Scientist: What surface does the binder cover on our target, a Thermus protein containing a HicB-like antitoxin domain?

Colleague: It spans an acidic loop, neighboring strands and a largely hydrophobic helix face. All structures and outcomes here are computed predictions, and none is confirmed by experiment.

Scientist: Here is the target: MPRYTAVLYEDPESPGQWIAEFPALPQAHSFGRTPEEALAHAKEALELVLAFLKAEGKPFPPDVRVAEVGVDAA

And here is the starting antibody Fv: VH: QVQLVESGGGVVQPGRSLRLSCAASGFTLKYYSMHWVRQAPGKGLEWVAVIEGLLGTISYIESVKGRFTISRDNSKNTLYLQMNSLRVEDTAVYYCALDQDEHIPTMDNWGQGTLVTVSS VL: DVVMTQSPLSLAVTLGQPASISCRSTQSLVLTEDITLLNWFQQRPGQSPRRLIYKKNERSSGVPDRFSGSESGTDFTLKISRVEAEDVGLYYCMQGLKEPYTFGQGTKVEIK

A model of the two together, with the target as the first chain:
Amino acid sequence: MPRYTAVLYEDPESPGQWIAEFPALPQAHSFGRTPEEALAHAKEALELVLAFLKAEGKPFPPDVRVAEVGVDAA
Amino acid sequence: QVQLVESGGGVVQPGRSLRLSCAASGFTLKYYSMHWVRQAPGKGLEWVAVIEGLLGTISYIESVKGRFTISRDNSKNTLYLQMNSLRVEDTAVYYCALDQDEHIPTMDNWGQGTLVTVSS
Amino acid sequence: DVVMTQSPLSLAVTLGQPASISCRSTQSLVLTEDITLLNWFQQRPGQSPRRLIYKKNERSSGVPDRFSGSESGTDFTLKISRVEAEDVGLYYCMQGLKEPYTFGQGTKVEIK
Repeated sequence: MPRYTAVLYEDPESPGQWIAEFPALPQAHSFGRTPEEALAHAKEALELVLAFLKAEGKPFPPDVRVAEVGVDAA
Repeated sequence: QVQLVESGGGVVQPGRSLRLSCAASGFTLKYYSMHWVRQAPGKGLEWVAVIEGLLGTISYIESVKGRFTISRDNSKNTLYLQMNSLRVEDTAVYYCALDQDEHIPTMDNWGQGTLVTVSS
Repeated sequence: DVVMTQSPLSLAVTLGQPASISCRSTQSLVLTEDITLLNWFQQRPGQSPRRLIYKKNERSSGVPDRFSGSESGTDFTLKISRVEAEDVGLYYCMQGLKEPYTFGQGTKVEIK
């Protein structure tokens, strides 16, 4: 059962719209009025993208690794 | 209410260029896949190109590769088709179409079309 | 490329009678067990295309329930249970599974 890391952020060009996307499968993005709605829509998109990969005989990519980096900014 | 309005068609000579526009309203264009589909006079429908959703992945039918460029300007909510090196065979009504209900190519909304005539 | 073949290419129907349009794909259009990527479009005279059916059998909003889609393998059927005068026009199937997306040749429906 594949799992993929999602990234959620508010669209800076459209206040009140949230974008959810998957760095390992960037075509599986979606949006919504809340982070939760955007993620639910993105899950549906992810399922479709994986289905297209399977239909094309292509492997599922590995997920990305997440790290946090602290900096001392002015 | 979704609306798509194509413009920029006209009569041109072979080898010349035209740019088609598709003005979108009622939705934010950058989130959705948009297509160009054409129909030669008295003929059937032919898919031409797509620009896919937020990522903006682009694909074309083989006969227009290298001559046509699909693009969009998200600040104007407008889709474009730049058509270079036009041939008589490109004569058609050009429609833009939207994939809104699903993240799959269902083309649930269409514009009214704009006529491109390529002749000497 | 996936080839979509429609039959008949022309169909003359008496008002109130049923009509059937067939579309055959050269390969499976199944994406998932619940999703088959076949669409049907109507183009009335002088108008742009309008989506009638998507995912083989889902009616678009505002499409009368006299229109329905069905399938057997790679053979697809658009049915009009009782043809009305407003149903005159061209009908196209389209596959959305593999680029380039392809349409059938079209079927002209007329009232006789």

Numbering runs sequentially along each chain. Binder residues carry VH or VL, and all others are the target's. Each step is compared with the incumbent, the best design so far. What happens with VH L54F in CDR-H2 and VL L31S in CDR-L1?

Colleague: The pair ranks far worse. In the starting design, VH L54 rests against I19 and H29, hydrogen bonding to H29 through the backbone, while VL L31 covers A51 and F52. The variant cannot be placed reliably, so its contacts offer no explanation.

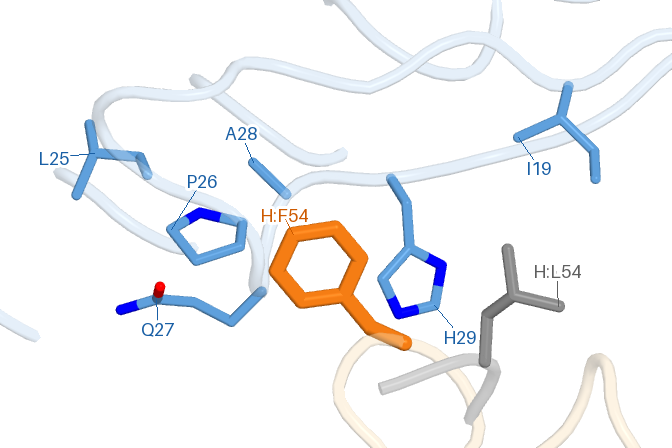
VH L54F, laid onto the earlier pose near I19 and H29, with old side chains gray, new ones orange and target residues blue. Dashes in these pictures mark polar contacts in a single prediction; some don't hold up in repeat predictions, and the text doesn't count them.

Scientist: What about VH L54F with VH Y31L in CDR-H1?

Colleague: That comes out behind in the prediction. VH Y31 hydrogen bonds to D11 and lies against I19 and F31; leucine, lacking a hydroxyl, keeps only F31. VH F54 still meets I19 and H29 but drops the backbone bond. New bonds elsewhere apparently fail to compensate.

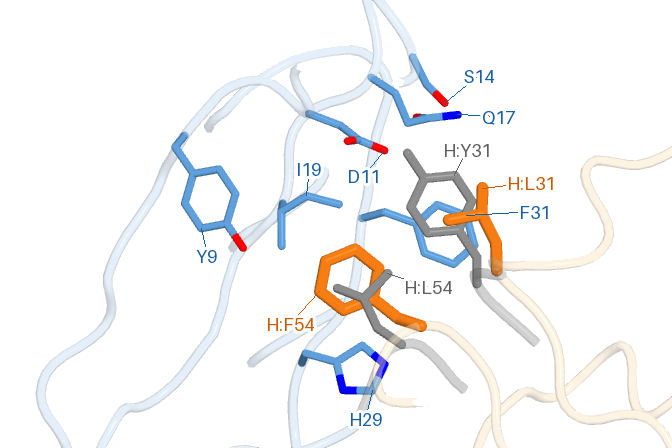
VH Y31L and VH L54F near D11, I19, H29 and F31.

Scientist: Suppose we combine VH Y31K, VH G53V, VH L54D and VL I35V.

Colleague: The calculation strongly disfavors that, and yields no dependable pose. The edits remove the tyrosine bonded to D11, put a charge where leucine met I19, and alter residues that only graze H29 and L48. The blame cannot be assigned.

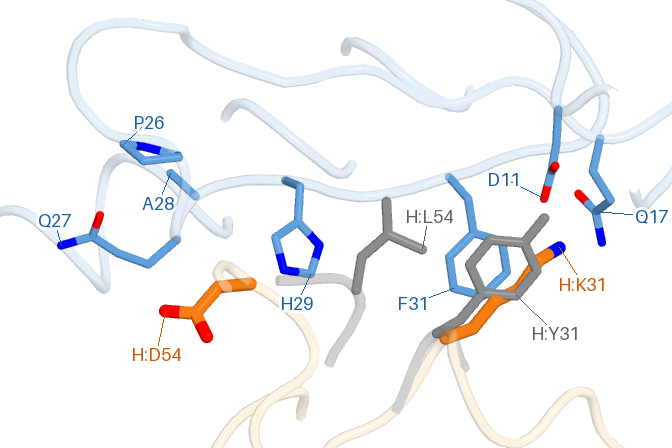
VH Y31K and VH L54D, laid onto the earlier pose near D11, H29 and F31.

Scientist: And VH L54Y with VH H103I in CDR-H3?

Colleague: This ranks better and becomes the incumbent. VH Y54 keeps I19 and the backbone bond to H29, reaches Y9, and both touches and hydrogen bonds to D11, a bond that phenylalanine's side chain cannot make. VH I103 adds L48 to the histidine's contact with A45, suiting the nonpolar helix face. VH K30 also gains a bond to S14. Either edit could be responsible.

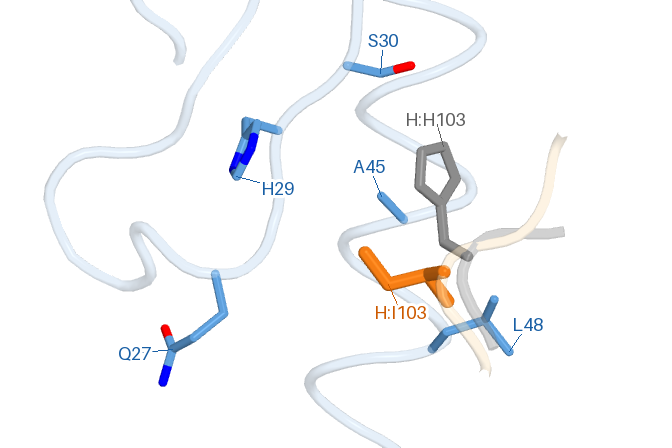
VH H103I near A45 and L48.

Scientist: How do VH E102T and VL L97F, in the two CDR3 loops, fare?

Colleague: They are predicted to boost binding, and both carry forward. VL L97 touched only F52, whereas the larger ring extends along the helix to A55 and E56. VH E102 had no stable partner, and threonine just brushes H29, S30 and A45. Broader helix coverage may help, as may shedding a negative charge near E44.

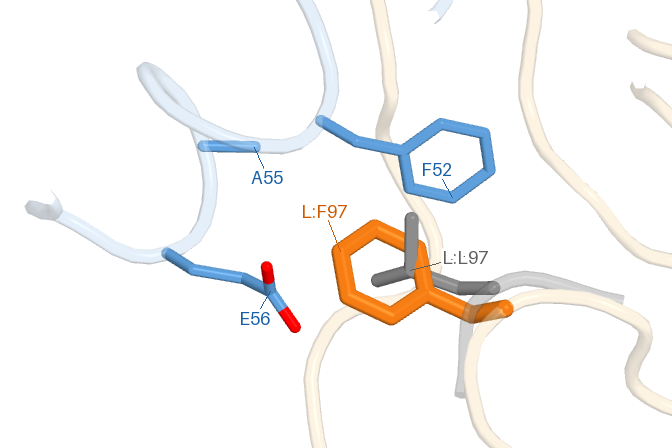
VL L97F beside F52, A55 and E56.

Scientist: Where do VH Y31N and VL G96L leave us?

Colleague: Far behind in the prediction. Asparagine retains F31 but gives up D11, Q17 and I19, probably for lack of reach. VH Y54 loses its bonds to D11 and H29 too. VL G96 skimmed F52, and leucine there finds no lasting contact.

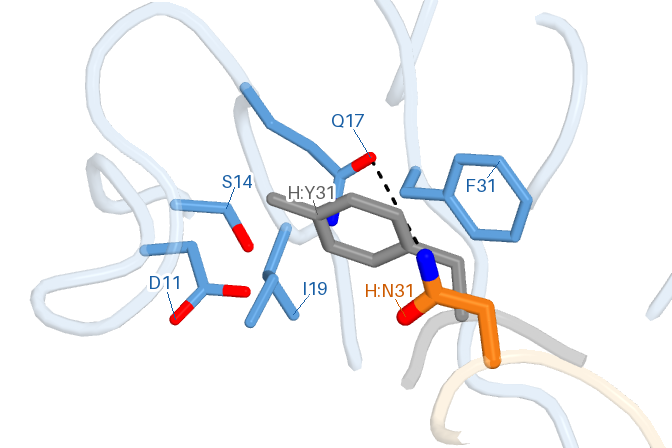
VH Y31N near D11, Q17, I19 and F31.

Scientist: What about VH Y54A with VH D101Y?

Colleague: They are predicted to diminish binding sharply. Alanine preserves the backbone bond to H29 but abandons Y9, D11 and I19. VH Y101 settles against L48, which aspartate only grazed, yet VH I104 shifts from L48 to F52. I infer that the backbone bond cannot stand in for the missing side chain.

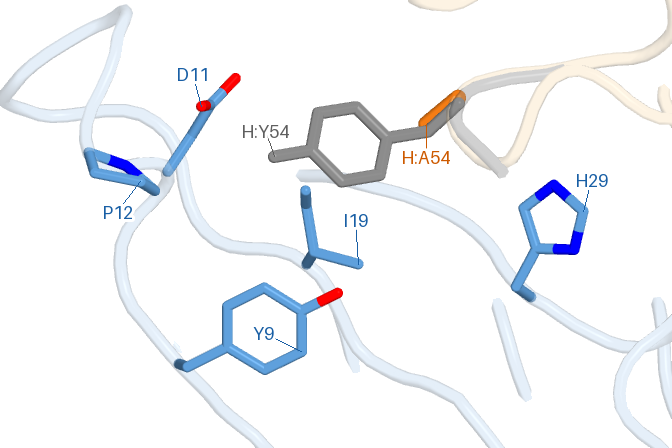
VH Y54A near Y9, D11, I19 and H29.

Scientist: And VH I104V with VL F97A?

Colleague: That design ranks worse. VH I104 sat against L48, while valine only skims L48 and F52. Alanine trades the ring's coverage of F52, A55 and E56 for glancing contact. Both edits remove nonpolar bulk, which this helix seems to reward.

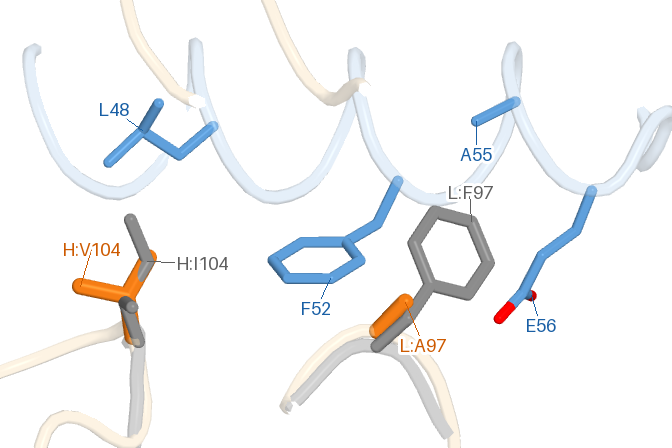
VL F97A and VH I104V facing L48, F52, A55 and E56.

Scientist: What do VH K30L and VH G53E do?

Colleague: The calculation disfavors them heavily. VH K30 forms salt bridges with D11 and E13 and bonds to S14; uncharged leucine holds none of them. VH E53 turns glycine's faint contact with H29 into a hydrogen bond, but VH Y31 slips off I19 and VH Y32 leaves F31. Losing a positive charge while adding a negative one probably suits the acidic loop poorly.

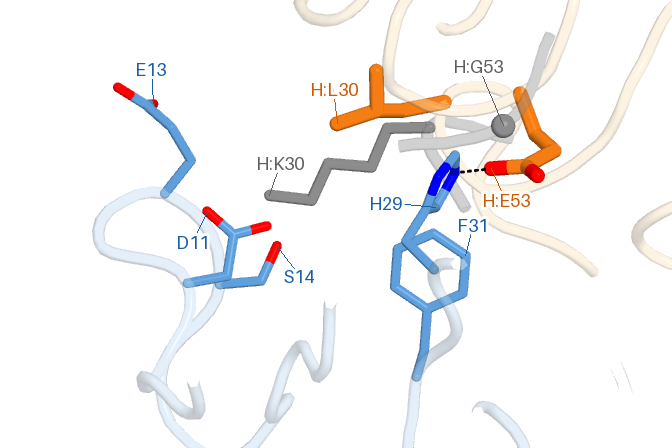
VH K30L and VH G53E near D11, E13, S14 and H29.

Scientist: How about VH Y31H with VL L37F?

Colleague: It ranks much worse. Histidine keeps the D11 bond and touches Q17 and F31, but misses I19. VL F37 meets F52 just as leucine did, while VH I103 loses V49 and F52, which it reaches in the incumbent. Bonding to D11 is apparently not enough, though the trouble could lie at either site.

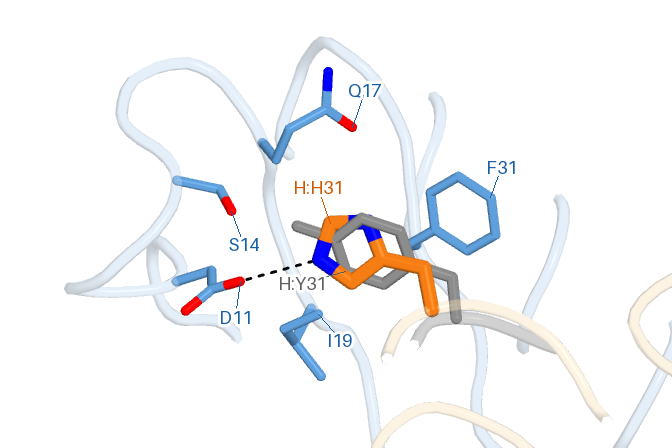
VH Y31H near D11, Q17, I19 and F31.

Scientist: Suppose VH Y31H comes with VH K30H, VH D101M and VH I103L.

Colleague: That set comes out behind in the prediction. VH H31 again misses I19. Mostly neutral VH H30 replaces the salt bridges with a hydrogen bond to D11, and VH Y54 loses its own bond there. VH L103 keeps A45 and L48 but not V49 or F52, suggesting that branching matters. VH M101 loses aspartate's light touch on L48.

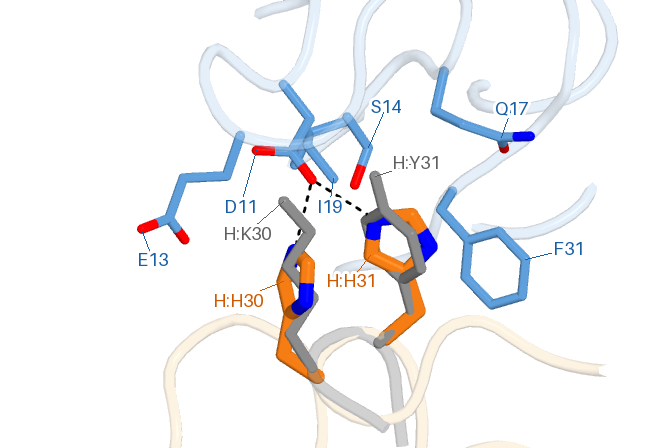
VH Y31H and VH K30H near D11, E13, I19 and F31.

Scientist: What of VH D101E, VH T102Q, VH I104L and VH T106N, all in CDR-H3?

Colleague: The calculation favors them, so all four enter the incumbent. Where threonine made only faint contact, the longer VH Q102 hydrogen bonds to S30 and the backbone of H41, and leans on A45. VH L104 covers F52 as well as L48. VH E101 and VH N106 have no persistent partners. The contacts point to the glutamine and leucine, but neither is tested alone.

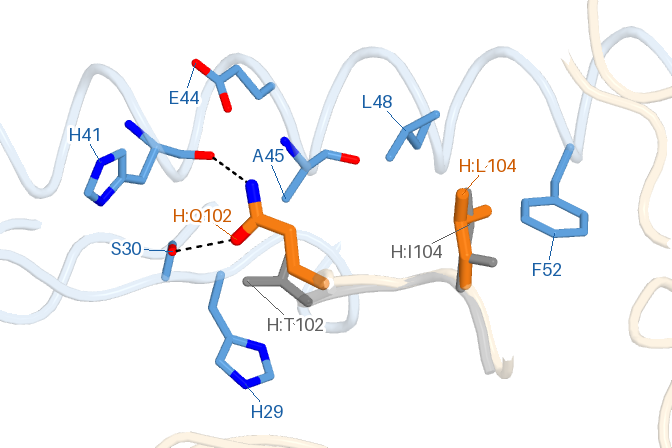
VH T102Q and VH I104L near S30, H41, A45, L48 and F52.

Scientist: And VH Y54N with VH Q102Y?

Colleague: Predicted binding diminishes greatly. Asparagine bonds to H29 but leaves Y9, D11 and I19, and neighboring VH L55 loses its hold on E21 and its backbone bond to H29. VH Y102 still bonds to S30 but gives up H41 and A45, so a rigid ring may bridge strand and helix less well than glutamine.

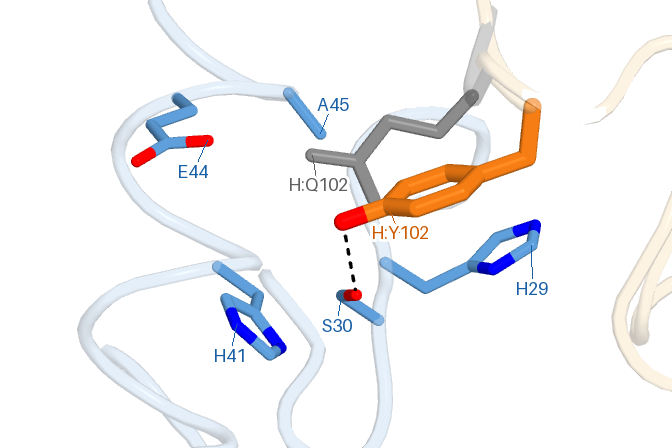
VH Q102Y near S30, H41 and A45.

Scientist: What happens with VH K30V, VH Y31L, VH Y32M and VH Y54I?

Colleague: They fall far behind in the prediction. VH V30 loses the acidic loop, and VH M32 loses F31. VH L31 moves to H29, and VH I54 to P26 and H29, leaving D11 and I19 behind. With these polar groups and rings gone, the binder seems to slide away from the acidic loop.

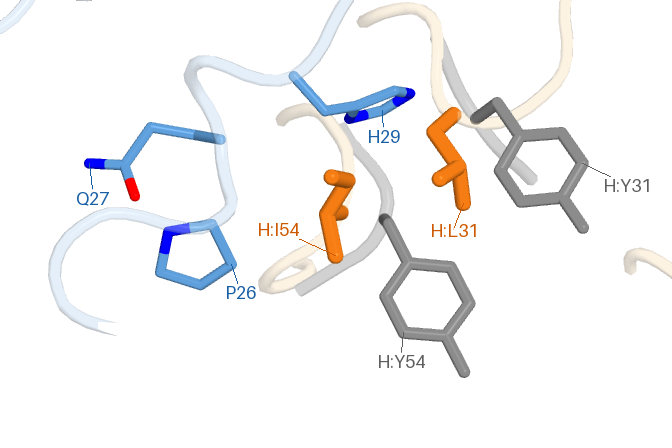
VH Y54I and VH Y31L near P26, Q27 and H29, with the old binder laid onto the new pose.

Scientist: How do VH Q102K and VH I103W compare?

Colleague: They rank worse. Lysine touches F31 and bonds to H41, but loses S30 and A45. Tryptophan keeps Q27, A45 and L48 while missing V49 and F52, and VH L104 also leaves F52. Extra bulk here seems to buy no extra helix coverage.

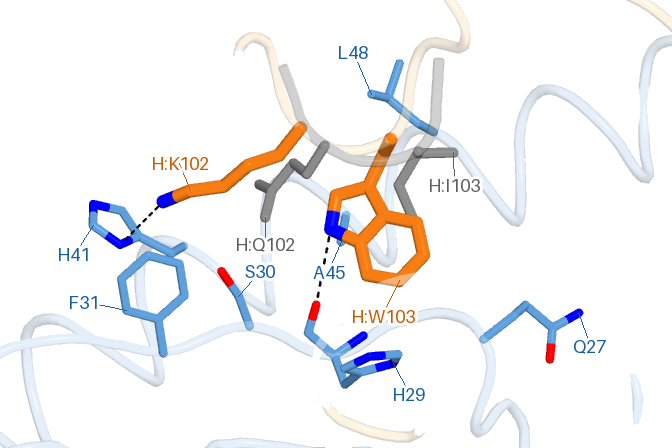
VH I103W and VH Q102K near S30, H41, A45 and L48.

Scientist: What about VH Y31W, VH L104V, VL T32I and VL G96A?

Colleague: This combination is disfavored by the calculation. Tryptophan spreads across D11, S14, Q17, I19 and F31 but lacks tyrosine's bond to D11. VH V104 lets go of L48 and F52, again looking too short. VL I32 and VL A96 only brush A51 and F52, respectively, like their predecessors.

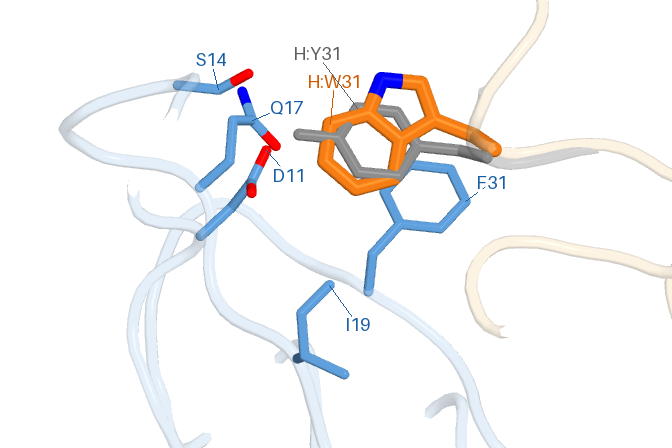
VH Y31W near D11, S14, Q17, I19 and F31.

Scientist: And VH L55H with VL G96M?

Colleague: The pair comes out behind in the prediction. VH L55 lay against E21, P26 and H29. Histidine bonds to E21 and still touches H29, but loses P26 and the backbone bond. VL M96 forfeits glycine's slight contact with F52. VH Q102 also loses H41, and VH I103 loses V49 and F52, so either edit may unsettle CDR-H3.

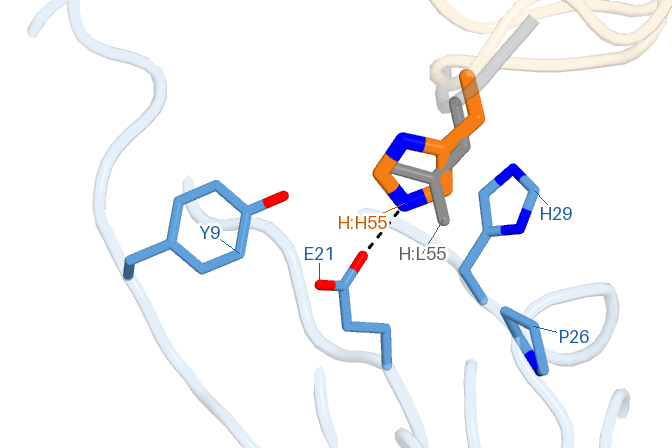
VH L55H near E21, P26 and H29.

Scientist: Which design is best overall?

Colleague: The one carrying VH L54Y, VH D101E, VH E102Q, VH H103I, VH I104L, VH T106N and VL L97F. It ranks far better than the start, with a confidently predicted interface.

Its sequence is: VH: QVQLVESGGGVVQPGRSLRLSCAASGFTLKYYSMHWVRQAPGKGLEWVAVIEGYLGTISYIESVKGRFTISRDNSKNTLYLQMNSLRVEDTAVYYCALDQEQILPNMDNWGQGTLVTVSS VL: DVVMTQSPLSLAVTLGQPASISCRSTQSLVLTEDITLLNWFQQRPGQSPRRLIYKKNERSSGVPDRFSGSESGTDFTLKISRVEAEDVGLYYCMQGFKEPYTFGQGTKVEIK

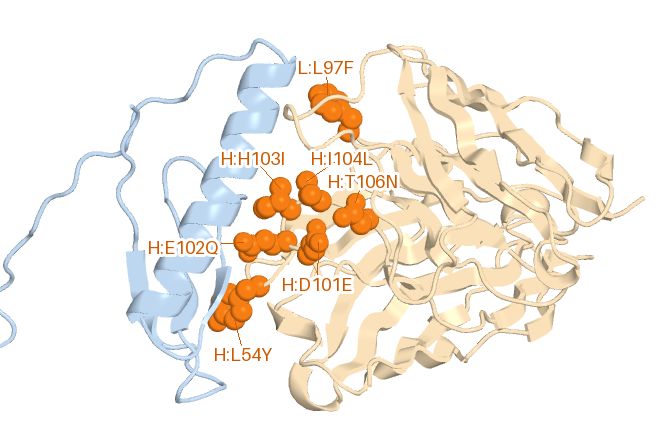
The final complex, with the target pale blue, the binder pale orange and side chains that differ from the start as orange spheres.

Scientist: So what does this target want from a binder?

Colleague: At the acidic loop and strands, the predictions favor a positive charge at VH K30 for D11 and E13, and tyrosines at VH Y31 and VH Y54, which each combine a bond to D11 with ring contact on I19. VH Y32 covers F31, VH L55 covers P26 and H29, and the flexible amide of VH Q102 links S30 to H41. On the helix around L48 and F52, they favor aliphatic VH I103, VH L104, VL L31 and VL L37, with an aromatic ring at VL F97.

They disfavor designs that replace VH K30, VH Y31 or VH Y54, shrink VH L104 or VL F97, or add side chains at VH G53 or VL G96. Since every step combines edits, each of these single-position preferences remains an inference.